The target is a YhbY family RNA-binding protein from Methanomassiliicoccales.

Target sequence: MPPRTMKDVKRVGHGLRPTVHVGKEGVTDTLIEEIAKQVKNRKVVKVRLLPSVEEDRKLVAEDLAKRSNSVLIEVVGHTVLLCDRKYLEGKGDIDF

Starting antibody Fv, with VH and VL each numbered sequentially: VH: QVQLQESGPGLVKPSETLSLTCTVSGGSISGYQWSWVRQPPGKGLEWIGYIFSDGNSNYNPSLKSRLTISVDMSKSQFSLTLSSATAADTAVYYCARGGDRYRIYGMAYWGQGTLVTVSS VL: DIVMTQSPLSLPVTPGEPASISCRSSQSVVTITGYNALAWYLQKPGQSPQLLIYLASRRASGVPDRFSGSGSGTDFTLKISRVEAEDVGVYYCMQERDDPYTFGQGTRLEIK

A model of the two together, with the target as the first chain:
């Protein structure tokens, strides 16, 4: 599958419903495993941060991306858009 | 309060594998970034790599071909192996943990360090 | 690799006086969400490093408020408003934006 640009991924993301929710238990290993699985299968994944999440949403988003080995595309309100690294055009020196 | 302690042989022969373990007590191993850092005697700090409890890891490219970092959840330990050791690998090795809640920035907790000498 | 350059490398200070350490990066250390991924560590004689500042300006737990960090992009400063004897050691900056994470060469702070 050919790589996509950041702009393409954002456009795809606008049409997605969140498939993962982060609640009061925060970012758990189980949640990260589910995100990583979905990113591998779906390529672009939207995560919703429920109002019970008290931490800075941008820091939570960076945590999610790093721990799931995904690319952080954007944070809009309470949603985080993540993308598979291979799906996206050349993004630094991270190995798969 | 979480505590980290490095353990392993202090002397390694050239060409053999350097192997260290960091034992974590007083806290959970899951949910945090676990790092290795080294410091050659009298010199500065060098980042080796990190691992998360699910096995997601990242290595310094300068060491990557010889390096494995692993985690054993049942023992609350994470480990470092560095194959084909040379005198350049002589250093104090530290294990470290990221900070509180959603903290992937800053290594807030450190072990005491252990000196590994690579010598004939 | 992002090269981190500290100045000065040696910093003798009179007790009670302020101190300032500069750290410059060869590339921006700003993350996609706008954070400066820059940390400061102190290694006291014979001890492990300890985190002072993360994200350029946030004090780690238990760090006295006489320590402050500032800067953005490529230019960062650690300030100690009044140096105390316990502040002696080697100060390192470190970037966490890009692999490999890299440290500055260190600044040795001494009481003169």
């Amino acid at each position: 599958m050919p790589p996509r640009t950041m702009k393409d991924v954002k456009r795809v993301g606008h049409g997605l419903r969140p498939t993962v929710h982060v609640g009061k238990e925060g970012v758990t290993d189980t949640l990260i495993e589910e995100i990583a699985k979905q990113v591998k299968n779906r390529k672009v994944v939207k995560v919703r941060l429920l109002p019970s999440v008290e931490e800075d949403r941008k820091l939570v988003a960076e945590d999610l991306a790093k721990r799931s080995n995904s690319v952080l595309i954007e944070v809009v309100g309470h949603t985080v858009l993540l993308c598979d690294r291979k799906y996206l055009e050349g993004k630094g020196d991270i190995d798969f | 309060q979480v505590q980290l302690q490095e353990s392993g042989p202090g002397l390694v022969k050239p060409s053999e594998t350097l192997s260290l373990t960091c034992t974590v007590s007083g806290g959970s191993i899951s949910g945090y970034q676990w790092s290795w850092v080294r410091q050659p005697p009298g010199k500065g700090l060098e980042w080796i790599g990190y691992i998360f409890s699910d096995g997601n890891s990242n290595y310094n490219p300068s060491l990557k071909s010889r390096l494995t970092i692993s985690v054993d959840m049942s023992k609350s330990q994470f480990s470092l192996t560095l194959s084909s050791a040379t005198a350049a690998d002589t250093a104090v090795y530290y294990c470290a943990r990221g900070g509180d809640r959603y903290r992937i920035y800053g290594m807030a907790y450190w072990g005491q360090g252990t000196l590994v000498t690579v010598s004939s | 690799d992002i090269v981190m350059t500290q100045s000065p490398l040696s910093l003798p200070v009179t007790p009670g006086e302020p101190a300032s350490i500069s750290c410059r990066s060869s590339q921006s250390v700003v993350t996609i969400t706008g954070y400066n991924a820059l940390a400061w560590y102190l290694q006291k004689p014979g001890q492990s490093p300890q985190l002072l500042i993360y994200l350029a300006s946030r004090r780690a737990s238990g760090v006295p408020d006489r320590f402050s960090g500032s800067g953005s992009g490529t230019d960062f400063t650690l300030k100690i408003s009044r140096v105390e004897a316990e502040d002696v050691g080697v100060y390192y900056c470190m970037q966490e934006r890009d692999d490999p994470y890299t440290f500055g060469q260190g600044t040795r702070l001494e009481i003169k």

All structures and changes in binding described here were predicted, not measured.

The first variant, VH Gly31Lys + VL Tyr35Leu, ranked far worse than the starting design. VH Gly31 in CDR-H1 had hydrogen-bonded through its backbone to the target's Asp29, while VL Tyr35 in CDR-L1 had bonded to Asp56 and rested against Lys58 and Leu59. The variant could not be placed reliably, so its contacts are unknown.

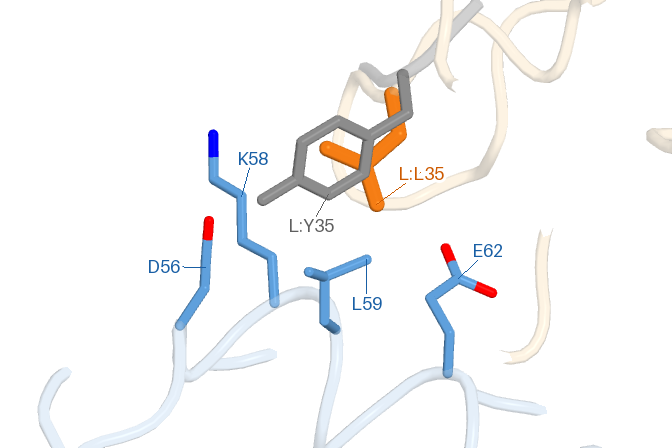
VL Tyr35Leu near Asp56, Lys58, Leu59 and Glu62, with the old side chain gray, the new one orange and target residues blue. In every panel, a dashed line is a polar contact in that particular model; only those that persist from model to model count as bonds in the text.

With VH Tyr102Phe + VL Leu55Pro + VL Arg58Tyr + VL Pro100Arg, predicted binding was reduced. VH Phe102 in CDR-H3 settled against the target's Leu59, but VL Pro55 in CDR-L2 gave up leucine's contact with that residue, and VH Ile104 lost the target's Glu62. Neither VL Tyr58 nor VL Arg100 engaged the target. The lost packing may have outweighed the gain.

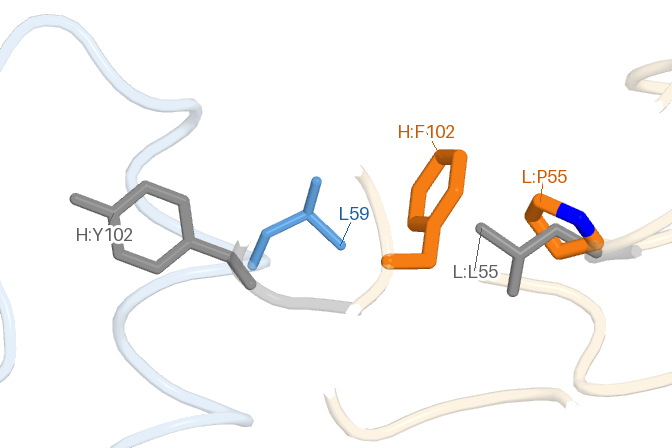
VH Tyr102Phe and VL Leu55Pro around the target's Leu59, with the old binder overlaid on the new pose.

VH Gly31Leu + VH Tyr102Phe + VH Tyr105Phe + VL Arg58Asn left predicted binding essentially unchanged. VH Leu31 traded a backbone hydrogen bond for packing against the target's Asp29 and Ile32, and VH Phe102 met Glu55. VH Phe105, lacking a hydroxyl, lost its bond to the target's Glu62 and also left Leu59, while VL Asn58 made no lasting contact. Gains and losses may have cancelled, and the starting design remained the running best.

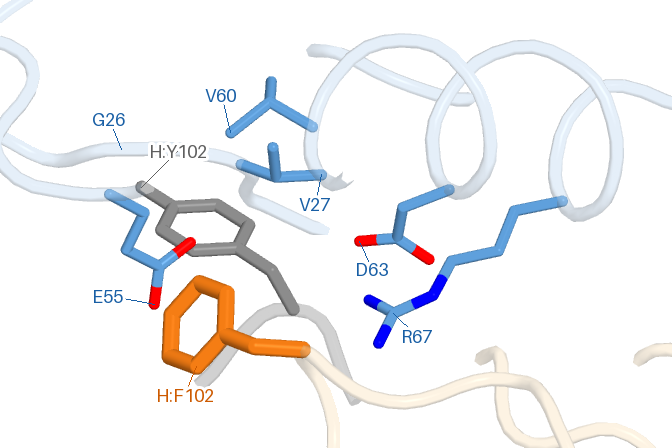
VH Tyr102Phe with nearby target residues, including Glu55, Val60 and Asp63.

VH Arg101Lys improved predicted binding and became the running best. The CDR-H3 arginine had formed a salt bridge with the target's Glu55, which the lysine only grazed, and VH Phe52 lost contact with the target's Lys66. These losses do not explain the gain, but they suggest the salt bridge was dispensable.

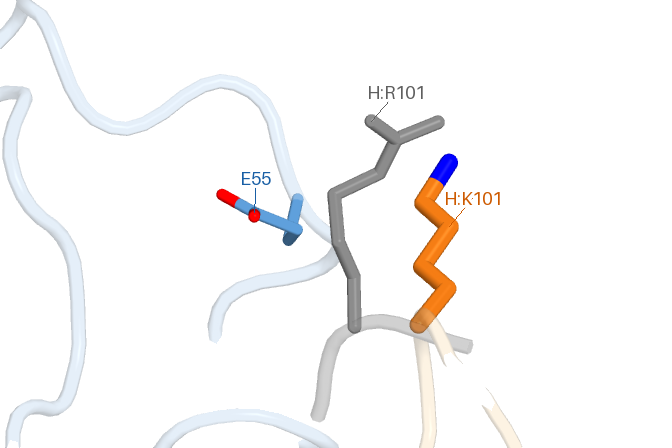
VH Arg101Lys beside the target's Glu55.

Predicted binding was much weaker for VH Tyr50Gly + VL Thr33Arg + VL Arg58Lys + VL Tyr101Trp, and no dependable complex emerged. VH Tyr50 had leaned against the target's Lys66, VL Tyr101 had hydrogen-bonded to it, and VL Thr33 had bonded to Glu62. Disturbing the partners of both helical residues at once may have been too much.

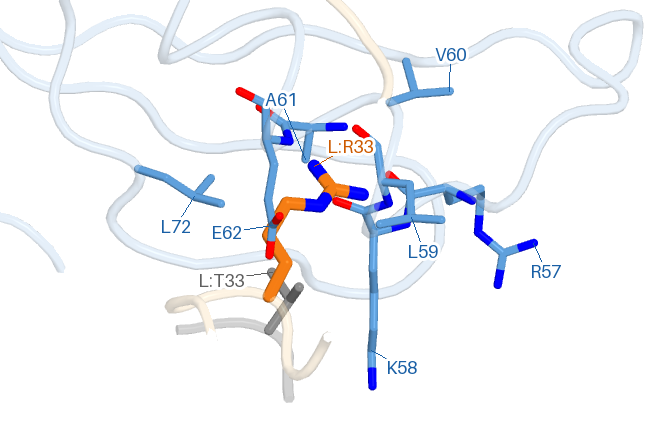
VL Thr33Arg near the target's Lys58, Glu62 and Leu72, with the variant overlaid on the earlier pose.

VH Tyr105Lys + VL Thr31Lys + VL Ile32Thr + VL Leu55Phe ranked far below the running best, with an uncertain binding mode. VH Tyr105 and VL Thr31 had both offered hydroxyls to the target's Glu62, and VL Ile32 had covered Leu72. Lysines complement glutamate in charge, but long, flexible side chains may not reproduce that close fit.

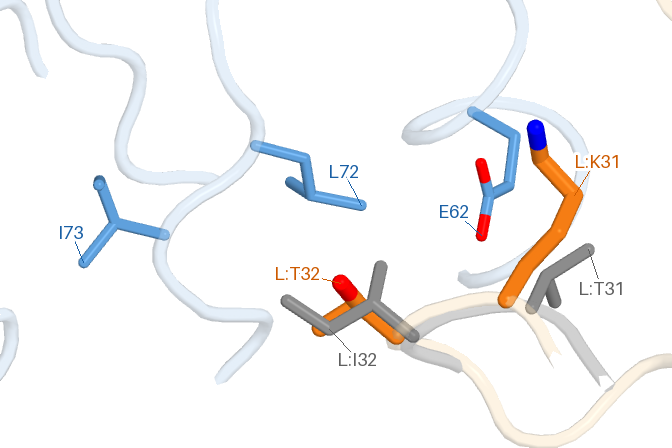
VL Ile32Thr and VL Thr31Lys near the target's Glu62, Leu72 and Ile73.

VH Tyr102Phe + VH Ile104Tyr + VL Thr33Asn + VL Tyr35Phe was predicted to weaken binding greatly. In the running best, VH Tyr102 and VL Tyr35 both hydrogen-bonded to the target's Asp56, which phenylalanine side chains cannot do. The other two mutations replaced compact neighbours of the target's Glu62 with larger ones. Without a trustworthy structure, the cause stayed unresolved.

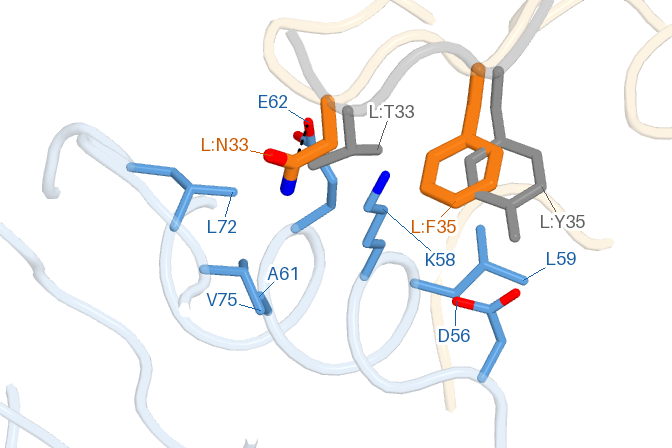
VL Thr33Asn and VL Tyr35Phe with target residues including Asp56, Lys58, Leu59 and Glu62.

For VH Gly31Arg + VH Phe52Ile + VH Tyr105Val + VL Tyr35Glu, predicted binding fell sharply and the antibody's position was unclear. Three aromatic rings were removed, which between them had contacted the target's Lys58, Leu59, Glu62 and Arg67. If the pose had held, VL Glu35 would also have brought a negative charge close to the target's Asp56.

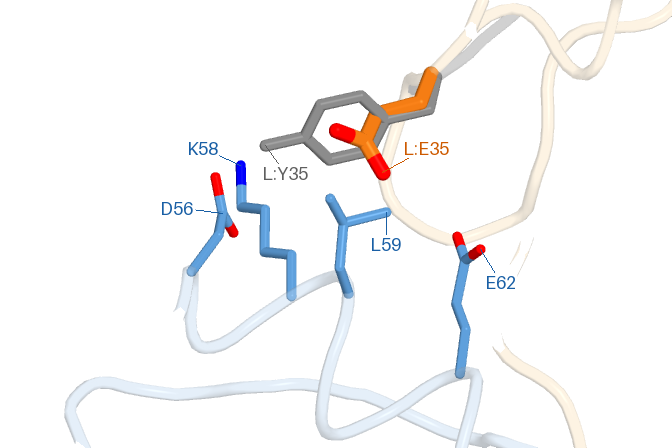
VL Tyr35Glu near the target's Asp56, Lys58, Leu59 and Glu62, with the variant overlaid on the earlier pose.

VH Asp54Asn + VH Tyr102Ser ranked better, and both mutations were carried forward. In CDR-H2, VH Asp54 had only brushed the target's Arg67, whereas asparagine, whose amide can donate a hydrogen bond, engaged its backbone. VH Phe52 also regained the target's Lys66. VH Ser102 gave up the tyrosine's contacts with the target's Asp56 and Leu59, so the new bond is a plausible source of the gain, though neither mutation was tested alone.

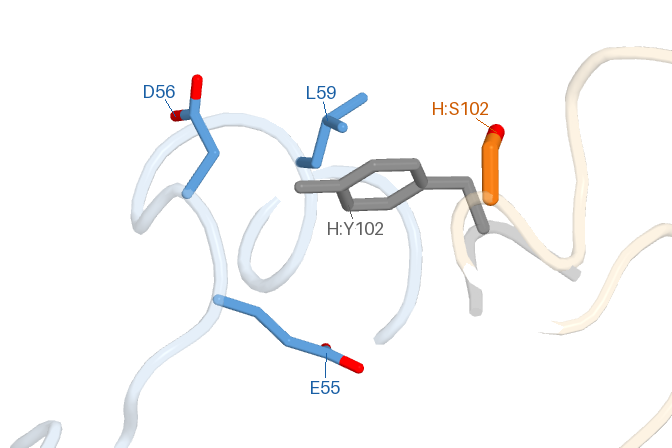
VH Tyr102Ser near the target's Glu55, Asp56 and Leu59.

With VH Asn56Ile, predicted binding was about the same, and the running best stood. The CDR-H2 asparagine had hydrogen-bonded to the backbone of the target's Lys66 and Arg67, while isoleucine lay against Asn69. Polar and nonpolar contacts seemed interchangeable here.

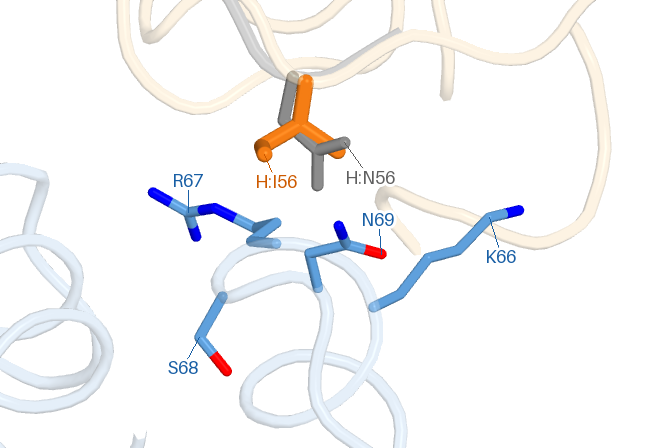
VH Asn56Ile beside the target's Lys66, Arg67, Ser68 and Asn69.

VL Leu55Phe + VL Asp98Tyr made little difference to predicted binding and was not kept. VL Phe55 touched the target's Leu59 as leucine had, but VH Tyr105 lost its own contact there, perhaps through competition for space. VL position 98 in CDR-L3 had no persistent partner before or after.

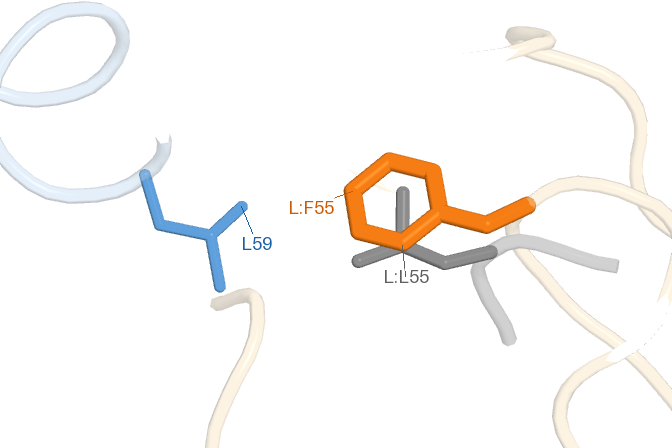
VL Leu55Phe next to the target's Leu59.

Predicted binding was stronger with VH Asn56Ile + VH Ile104Asn + VH Ala108Glu + VL Tyr35Met, which became the running best. VH Asn104 exchanged packing against the target's Glu62 and Lys66 for a hydrogen bond to Asp63. VH Ser102 now bonded to that aspartate too, and touched Val60. Flexible VL Met35 gave up the bond to the target's Asp56 but stretched across Lys58, Leu59 and Glu62.

Meanwhile, VH Ile56 met the target's Arg67, a like-charge encounter between that arginine and VH Arg103 disappeared, and VH Glu108 made no steady contact. A better-seated CDR-H3 may explain the gain, but no single mutation can be credited.

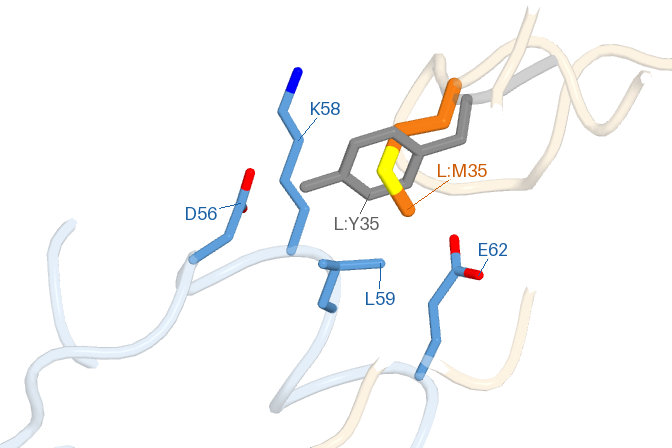
VL Tyr35Met among the target's Asp56, Lys58, Leu59 and Glu62.

VH Phe52Arg + VH Arg103Tyr + VL Thr33Tyr + VL Leu55Val ranked much worse and gave no credible complex. VH Phe52 had lain against the target's Lys66 and Arg67, where arginine risks repulsion. VL Thr33 had hydrogen-bonded to the target's Lys58 and Glu62, in a space that may be too tight for tyrosine.

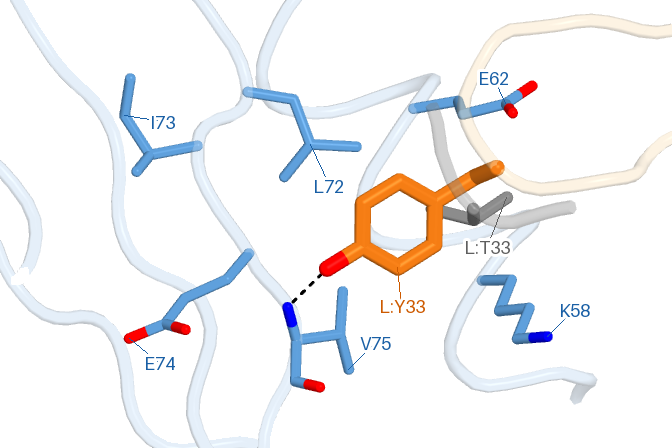
VL Thr33Tyr with target residues including Lys58, Glu62, Leu72 and Val75.

VL Leu55Phe on its own reduced predicted binding. The ring made fuller contact with the target's Leu59, but VH Lys101 lost Glu55 and VH Ser102 lost Val60 and Asp63. VH Arg103 gained a salt bridge to the target's Asp63 while again approaching the like-charged Arg67. The same mutation had been tolerated alongside VL Asp98Tyr, so its cost probably depended on the newer CDR-H3 arrangement.

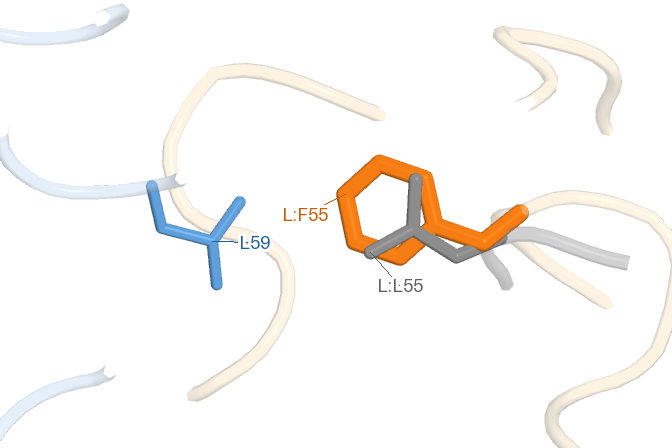
VL Leu55Phe and the target's Leu59.

VH Gly31Ile + VH Phe52Leu + VH Arg103Gly + VL Leu55Ile was predicted to weaken binding substantially. The antibody shifted, with VH Ile31 contacting the target's Asp29, Ile32, Glu33 and Arg67, and VL Ile55 taking over Leu59 from VH position 103. However, VH Gln33, VH Tyr50 and VH position 52 all lost the target's Lys66, and VH Ser53 lost Asp29. The new contacts apparently could not replace that network.

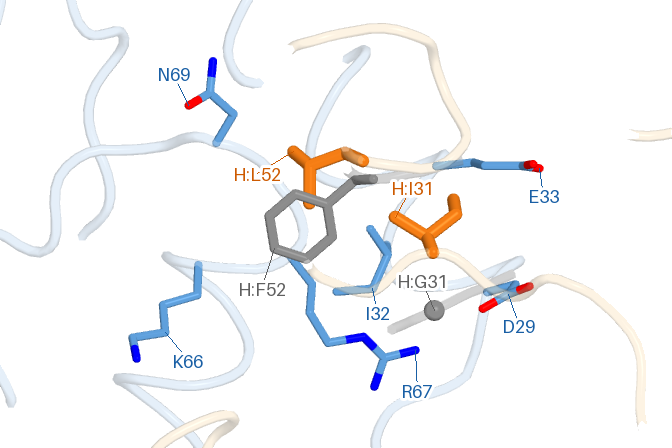
VH Gly31Ile and VH Phe52Leu near the target's Asp29, Ile32, Lys66 and Arg67, with the old binder overlaid on the new pose.

The best design overall carried VH Asp54Asn + VH Asn56Ile + VH Arg101Lys + VH Tyr102Ser + VH Ile104Asn + VH Ala108Glu + VL Tyr35Met. It ranked far better than the start, with a confidently predicted interface.

Final sequence: VH: QVQLQESGPGLVKPSETLSLTCTVSGGSISGYQWSWVRQPPGKGLEWIGYIFSNGISNYNPSLKSRLTISVDMSKSQFSLTLSSATAADTAVYYCARGGDKSRNYGMEYWGQGTLVTVSS VL: DIVMTQSPLSLPVTPGEPASISCRSSQSVVTITGMNALAWYLQKPGQSPQLLIYLASRRASGVPDRFSGSGSGTDFTLKISRVEAEDVGVYYCMQERDDPYTFGQGTRLEIK

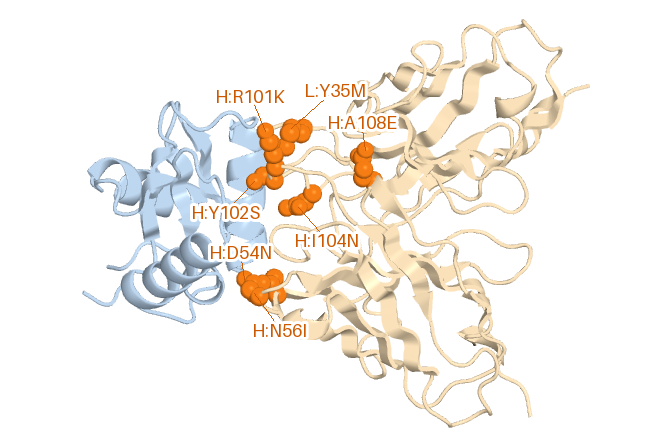
The final complex, with the target pale blue, the binder pale orange and side chains that differ from the start as orange spheres.

The predictions favored a binder centred on the target's helix from Lys58 to Arg67. The target's Glu62 was held by hydroxyls from VH Tyr105, VL Thr31 and VL Thr33, and its Asp63 by small polar residues at VH 102 and 104. Its Lys66 took hydrogen bonds from VH Gln33 and VL Tyr101, plus aromatic packing from VH Tyr50 and VH Phe52. VL Met35 supplied flexible, nonpolar cover for the target's Lys58 and Leu59. At the edges, VH Asn54 bonded to the target's Arg67 backbone, VH Ser53 to Asp29 and VL Arg58 to Asp56, while VL Ile32 covered Leu72.

The predictions also favored lysine over arginine at VH 101, and leucine over phenylalanine at VL 55 in the final design. Every variant that enlarged VL Thr33 or replaced VH Phe52 ranked far worse, so those changes seem best avoided, although each came with other mutations.